# Refining a minibinder against a DUF7674 family protein

The target is a DUF7674 family protein from Gemmata sp. JC673.

Target sequence: MITKCDMMGVLLDACPSFRPTWEAWLAEWAEPADDRPLYLALAEFARHLIGMLERGEAADFPAIFGAVERLQAEGEHYVREAAIVGLLEDLQNLNLHAGGTEPEQFRPFLGPESAAAWDELYVLWHNVGVLKAAGLLEPTPGPTPVVDPTTIQDPELRRVVQHVYRRG

Starting binder: MRKVIYVQELVEPFSRIRSVGVQISEDEEENKVYVKVKAENRGLELEKEFEVDRSELDEVPDRVEEAIEELAEELANQ

Predicted complex (target, then binder):
């Protein structure tokens, strides 16, 4: 079973060209190791793949999307969800394709589970769009920050972070 | 310079922000605290940064909340 902490390693093995970007990202988010904002890392990876598509660098795509298929088949719940919502969904976002690529250029590389999820994401976002256009969808608030104080060693910073986050 | 990081992920199609990361770091020589807030939705990433004197640390929670709301508004307008 592929765990949350193994997920990015599986993608990196399939996509070695991402490693310099991953190492820079990892240095930016060094602590805590088990609570890193991995959806930000997946967003970075999605932009990396779109950049590869822009440059015609698709040689590794079969391996990359084979790894994405593995995340769904062998991953724990977080990993399975992140592969779909954190990566495939990003690849569908037209706002990331400003360089003349299209999301459908990825579709030939998707395994069967990924292709099904890919199609379901389009259905989901179509339905959201219909509800928004009809005025039936209320604006959602942004996320409220959540902090685990046990990860903060400095007492003054811990008190500040606890004050920022009013949960618990 | 020491960083303290926290993360919140909202995996929900109606959210203006899917995930946010906040970095709080300090420069003891300058007696300052630097805060960076990064938020994303569907792979679009925006960030805001601010600083306070360490004597004003109690302002950080409200300013982080303000930054998150501003990022949510900017992401919603994409």
């Amino acid at each position: 079973m592929i765990t949350k902490c193994d997920m990015m390693g599986v993608l990196l093995d399939a996509c070695p060209s991402f490693r310099p970007t991953w190492e820079a990202w990892l240095a930016e988010w060094a602590e805590p190791a088990d609570d890193r904002p991995l959806y930000l890392a997946l967003a970075e990876f999605a932009r990396h793949l779109i950049g590869m598509l822009e440059r015609g660098e698709a040689a590794d795509f079969p391996a990359i999307f084979g790894a994405v298929e593995r995340l769904q088949a062998e991953g724990e719940h977080y990993v399975r969800e992140a592969a779909i919502v954190g990566l495939l969904e990003d690849l569908q976002n037209l706002n990331l394709h400003a360089g003349g690529t299209e999301p459908e250029q990825f579709r030939p590389f998707l395994g069967p589970e990924s292709a099904a999820a890919w199609d379901e994401l389009y259905v989901l976002w179509h339905n959201v769009g219909v509800l928004k256009a009809a005025g039936l969808l209320e604006p959602t608030p942004g996320p409220t920050p959540v902090v685990d104080p046990t990860t903060i060693q400095d007492p003054e910073l811990r008190r500040v972070v606890q004050h920022v986050y009013r949960r618990g | 310079m020491r960083k303290v990081i926290y993360v919140q992920e909202l995996v929900e199609p109606f959210s203006r922000i899917r995930s946010v990361g906040v970095q709080i770091s300090e420069d003891e020589e300058e007696n300052k605290v630097y805060v960076k807030v990064k938020a994303e939705n569907r792979g679009l990433e925006l960030e805001k940064e601010f600083e306070v004197d360490r004597s004003e640390l109690d302002e950080v929670p409200d300013r982080v909340e303000e930054a998150i709301e501003e990022l949510a508004e900017e992401l919603a307008n994409q």

All structures and effects described here come from computational prediction, and real binding may differ.

## Binder loops and the first two strands

Round 1 tests R54I against the starting design, our initial reference. The binder's loop residue Arg54 forms salt bridges with the target's Asp154 and Glu156. The replacement is likely a wash, and the reference stays. Ile54 finds no lasting partner, which suggests that these salt bridges contribute little, as is common for charge pairs exposed to water.

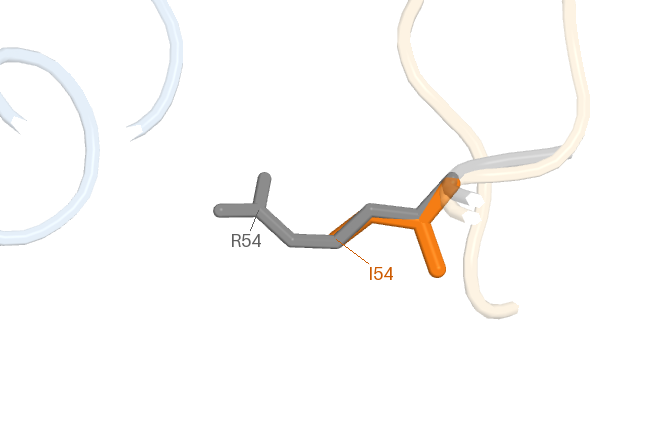
R54I, with the old binder overlaid on the new pose, the old side chain in gray and the new in orange; target residues, blue in close-ups, are too distant to appear. Each close-up shows one of several predicted models, with close polar atoms joined by dashes; the description keeps to bonds found in a majority of the models.

Round 2 tries S15G in a binder loop, where Ser15 only grazes the target's Thr140 and Pro141. Predicted affinity stands above that of the reference, so this design takes its place. Gly15 merely brushes Thr140, but the binder's Ile5, Tyr6 and Val7 gain contact with the target's Leu157, Ile152 and Glu31, respectively. Glycine allows unusual backbone angles and may help the neighboring strand settle.

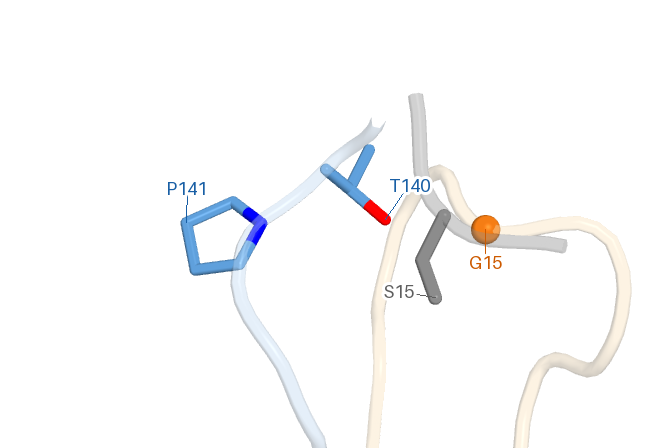
S15G beside target residues Thr140 and Pro141.

Round 3 makes Q23E on the second strand. The binder's Gln23 hydrogen-bonds to the backbone of the target's Glu28 and rests against Trp29. The modelled interaction becomes weaker, and the replacement is dropped. Glu23 still meets Trp29, but the hydrogen bond disappears, the binder moves and its first strand loses contacts. Glutamate probably suffers because it cannot donate a hydrogen bond as glutamine does, and it brings negative charge near Glu28.

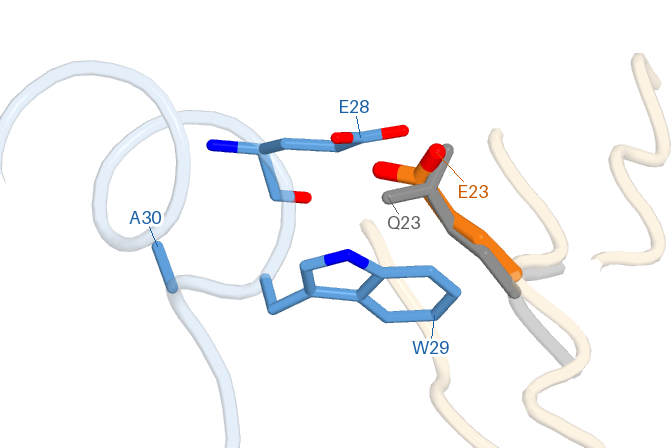
Q23E with target residues Glu28, Trp29 and Ala30.

Round 4 introduces E12Y on the first strand, where Glu12 skims the target loop from Thr140 to Pro143. Put simply, the binder is predicted to stick more tightly, and this becomes the reference. Tyr12 lies against the target's Pro141. Aromatic rings pair well with proline, so tyrosine plausibly suits this uncharged stretch better than a carboxylate does.

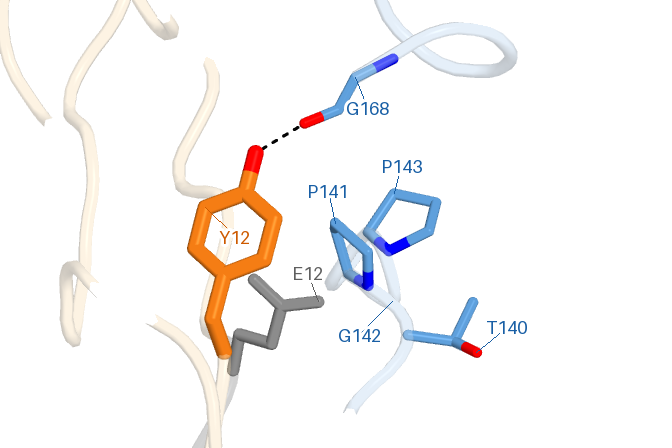
E12Y along the target loop from Thr140 to Pro143.

Round 5 tests S19A on the second strand, where Ser19 touches the target's Tyr39. The change is likely neutral and is not kept. Ala19 makes the same contact, suggesting that the serine hydroxyl is dispensable.

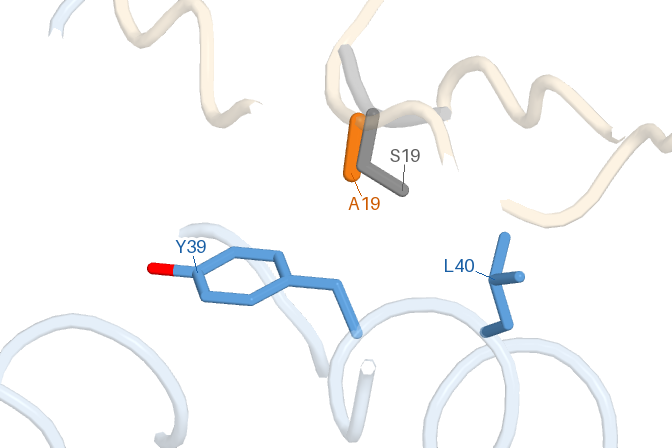
S19A next to target residues Tyr39 and Leu40.

## The third and fourth strands and the binder helix

Round 6 tries L44F on the fourth strand, where Leu44 sits against the target's Asn95 and Leu96. Computed affinity is level with that of the reference, which is retained. Phe44 touches the same residues, so the larger ring seems to add nothing that leucine lacks.

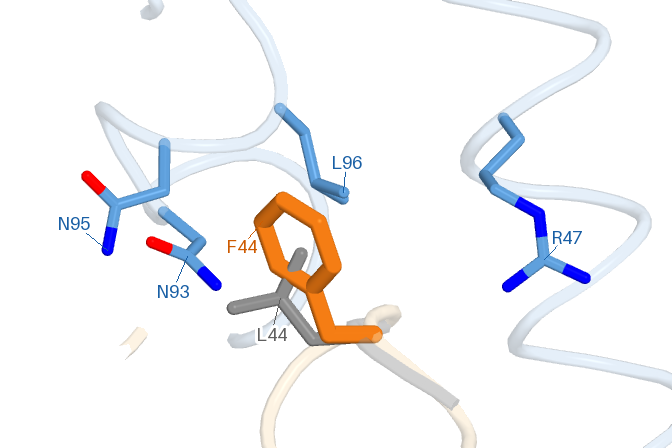
L44F among target residues Arg47, Asn93, Asn95 and Leu96.

Round 7 makes D62N in the binder's helix, where Asp62 has no consistent target partner. The predicted interaction is neither stronger nor weaker, and Asp62 stays. Asn62 does hydrogen-bond to the target's Arg167, but such a bond may be worth little more than the bonds to water that it displaces.

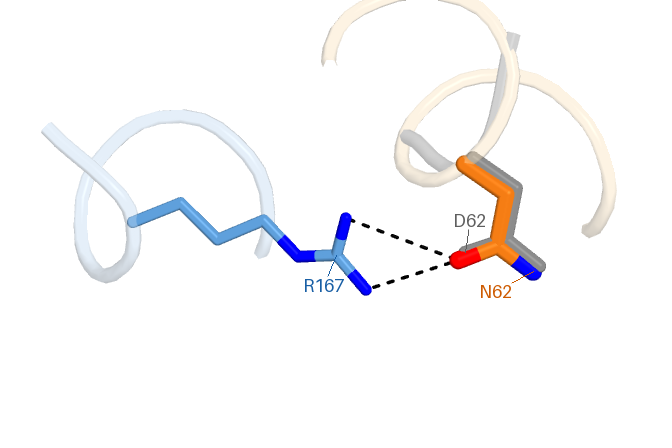
D62N and target residue Arg167.

Round 8 introduces E40Y on the third strand. The binder's Glu40 touches the target's Leu40 and Ala43 and lies near the similarly charged Asp90. The binder is expected to stick far less tightly, and the replacement is discarded.

On the target, Tyr40 adds contact with Tyr39 and hydrogen bonds to Asp90 and the backbone of Val85 and Gly86. Meanwhile, the binder's Arg18 loses its bonds to Val85 and Asp90, and its Arg42 loses a salt bridge to Glu89. The bulky ring may crowd this polar patch, a reminder that extra contacts need not mean a better fit.

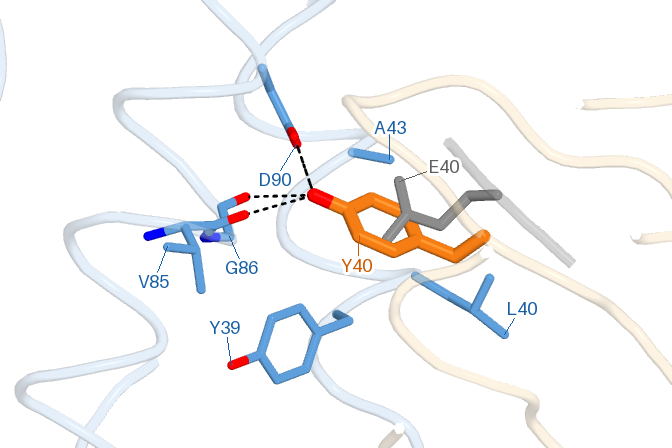
E40Y amid target residues Tyr39, Leu40, Ala43, Val85, Gly86 and Asp90.

## The first strand and the target surface around Tyr39

Round 9 combines V7T and V11I on the first strand. Val7 touches the target's Trp29 and Pro37, while Val11 touches its Tyr39. The pair is likely an improvement, and both enter the reference. Thr7 stays against Trp29 and hydrogen-bonds to the backbone of the target's Asp35, while the longer Ile11 reaches its Tyr78 as well as Tyr39. The polar bond, the fuller hydrophobic contact or both could be responsible.

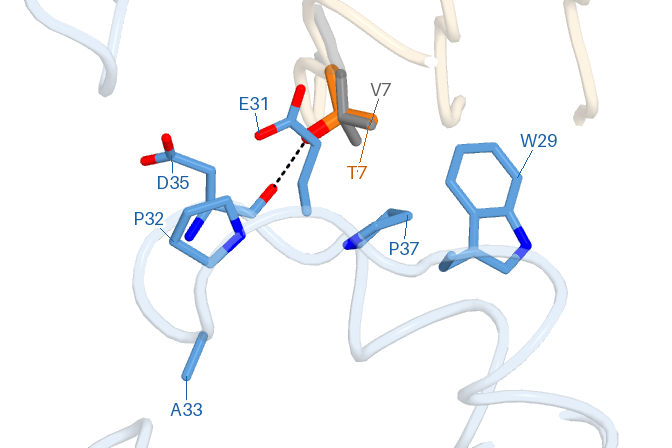
V7T near target residues Trp29, Glu31, Asp35 and Pro37.

Round 10 tests E9W on the same strand. The binder's Glu9 forms a salt bridge with the target's Lys4, hydrogen-bonds to Tyr78 and the backbone of Leu38 and Tyr39, and leans on Pro37. Predicted affinity falls far below that of the reference, so Glu9 stays.

Trp9 touches the target's Pro37, Leu40 and Pro145 but makes none of those polar bonds, and the binder's Thr7 loses its hydrogen bond too. Leu38 and Tyr39 begin a target helix, where free backbone NH groups welcome a negative charge. A carboxylate probably caps that helix in a way tryptophan cannot.

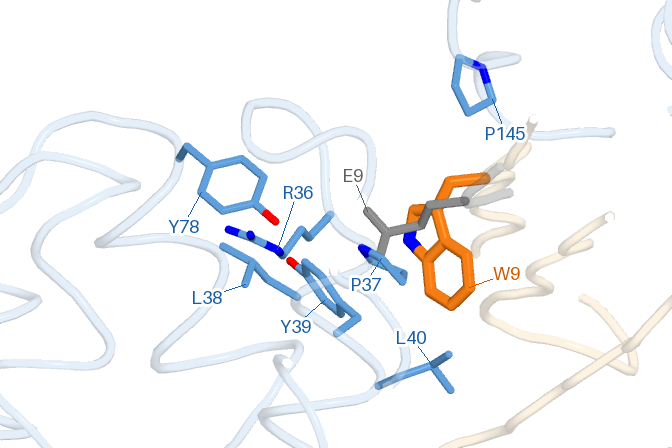
E9W with target residues Pro37, Leu38, Tyr39, Leu40, Tyr78 and Pro145.

Round 11 tries E9S, putting a small polar residue in place of the glutamate that engages the target's Lys4, Tyr78 and helix backbone. The modelled interaction is much weaker, and the reference stands. Ser9 touches the target's Pro37 and hydrogen-bonds to its Asp35, while the binder's Thr7 again loses its bond. Bulk alone therefore seems not to be the problem: serine also lacks glutamate's charge and cannot reproduce its bonds.

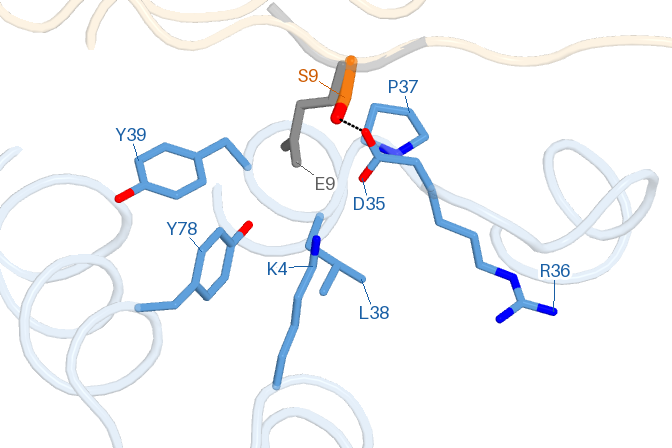
E9S with target residues Lys4, Asp35, Pro37, Leu38, Tyr39 and Tyr78.

Round 12 makes T7S. The binder's Thr7 rests on the target's Trp29 and bonds to the backbone of Asp35. The binder is predicted to hold on about as before, and Thr7 is kept. Ser7 preserves both interactions and adds a hydrogen bond to the target's Glu31. The shared hydroxyl appears to be enough, with threonine's methyl group optional.

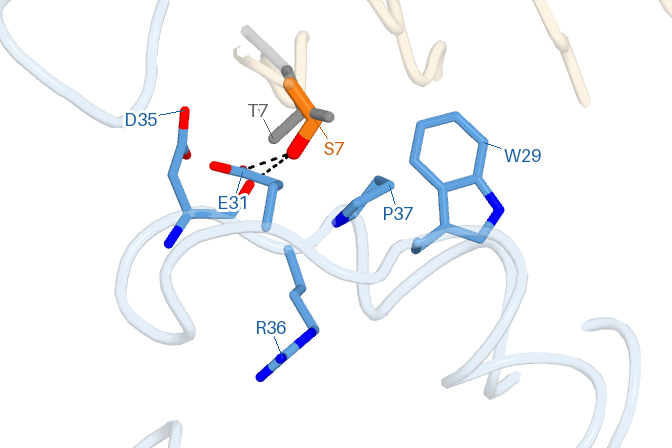
T7S beside target residues Trp29, Glu31 and Asp35.

## The binder surface facing Leu96 and Asp90

Round 13 pairs L44F with I68K. Leu44 touches the target's Asn95 and Leu96, whereas Ile68, in the binder's helix, has no regular target contact. The combination is likely a setback, and neither is kept. Phe44 retains only Leu96, Lys68 just brushes the target's Gly168, and the binder's Thr7 loses its hydrogen bond. Since L44F alone was neutral in an earlier reference, suspicion falls on I68K or the pairing, although the contacts give no clear cause.

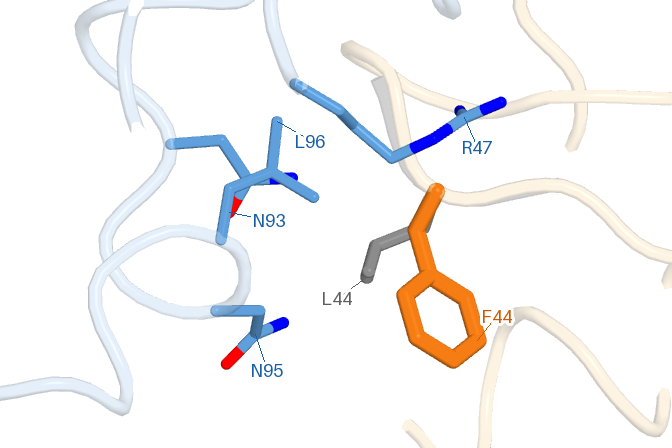
L44F, from the paired replacement, with target residues Arg47, Asn93, Asn95 and Leu96.

Round 14 tests E40S. The binder's Glu40 now touches the target's Leu40 and remains near Asp90. Expected affinity is level with that of the reference, which is unchanged. Ser40 makes only glancing contact with Leu40, and removing the charge near Asp90 brings no net benefit. Together with E40Y, this suggests that position 40 contributes little but has limited room for a ring.

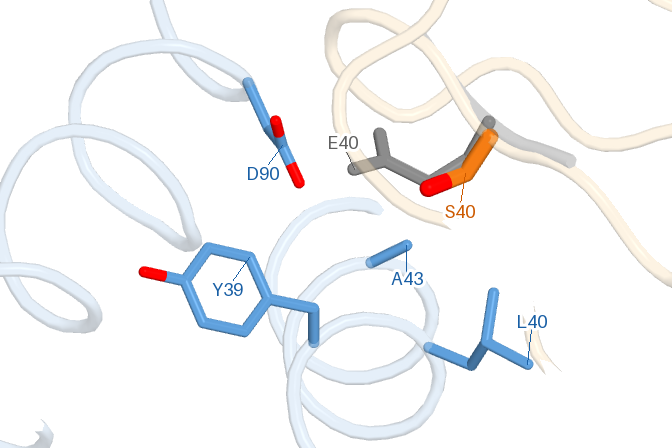
E40S near target residues Tyr39, Leu40, Ala43 and Asp90.

## Charged positions on the first two strands

Round 15 combines E9K and E26I. Glu9 holds its network with the target's Lys4, Tyr78 and helix backbone, while Glu26, on the second strand, sits near the target's negative Asp154. The predicted interaction is far weaker, and both replacements are dropped.

The binder repositions, with Ile26 touching the target's Leu157. Lys9 forms a salt bridge with the target's Asp35, but it lies near the positive Lys4 and makes none of glutamate's hydrogen bonds. The earlier results at position 9 make E9K the likelier cause, though the effect of E26I is not isolated.

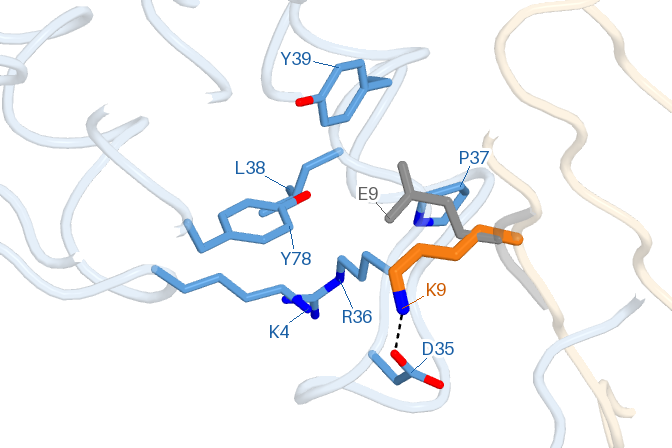
E9K with target residues Lys4, Asp35, Pro37, Leu38, Tyr39 and Tyr78.

Round 16 pairs E9R with L10Y. Glu9 has the same polar partners as before, and Leu10 rests against the target's Pro143. The binder is expected to stick much less tightly, so the reference stays. It again sits differently: Arg9 hydrogen-bonds to the target's Tyr39 and forms a salt bridge with its Glu81, while Tyr10 has no stable contact. Losing the carboxylate could explain the result, but L10Y may contribute.

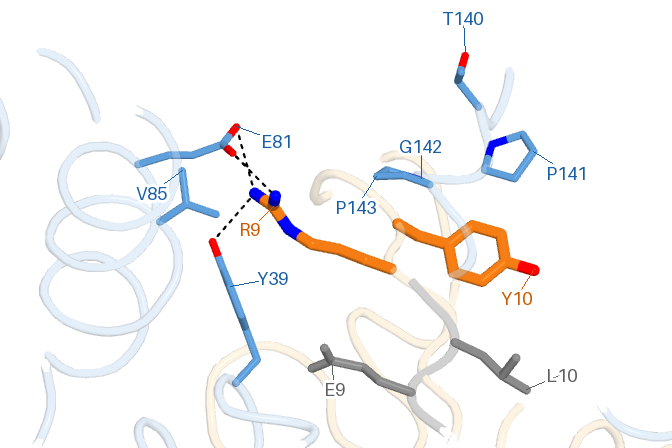
E9R and L10Y, with the old binder overlaid on the new pose, near target residues Tyr39, Glu81, Val85 and Thr140 to Pro143.

## What the target wants from a binder

The best design is the reference from round 9, carrying V7T, V11I, E12Y and S15G. It is predicted to bind far better than the starting design, with a confidently modelled interface.

Final binder: MRKVIYTQELIYPFGRIRSVGVQISEDEEENKVYVKVKAENRGLELEKEFEVDRSELDEVPDRVEEAIEELAEELANQ

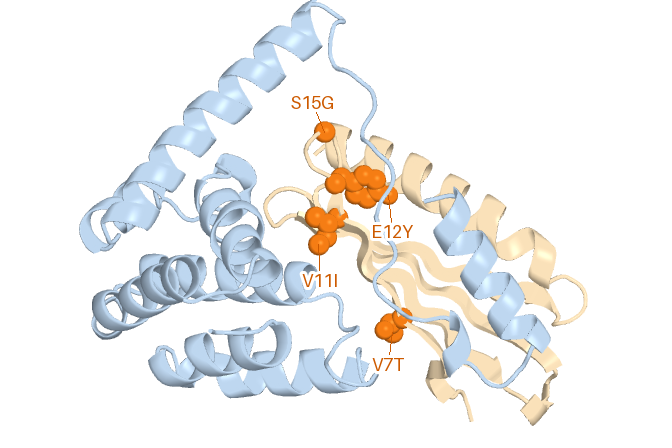
The final complex, with the target in pale blue, the binder in pale orange and side chains that differ from the start as orange spheres.

Above all, the predictions favor glutamate at binder position 9, meeting the target's Lys4, Tyr78 and the backbone of Leu38 and Tyr39. Around it, they favor a small hydroxyl-bearing residue at 7 together with isoleucine at 11, which lies against the target's Tyr39 and Tyr78. Glutamine at 23 supplies a hydrogen bond to the backbone of the target's Glu28. Glycine at 15 and tyrosine at 12 are also preferred, perhaps partly for indirect reasons, since neither keeps a firm target contact in the final model.

Binder positions 19, 44, 54 and 62 tolerate the single replacements tried, without predicted gain, as does position 40 with serine. The predictions argue against a bulky ring at 40, a negative charge at 23, the pairing of Phe44 with Lys68 and, most consistently, giving up Glu9, even for a residue that makes new contacts of its own.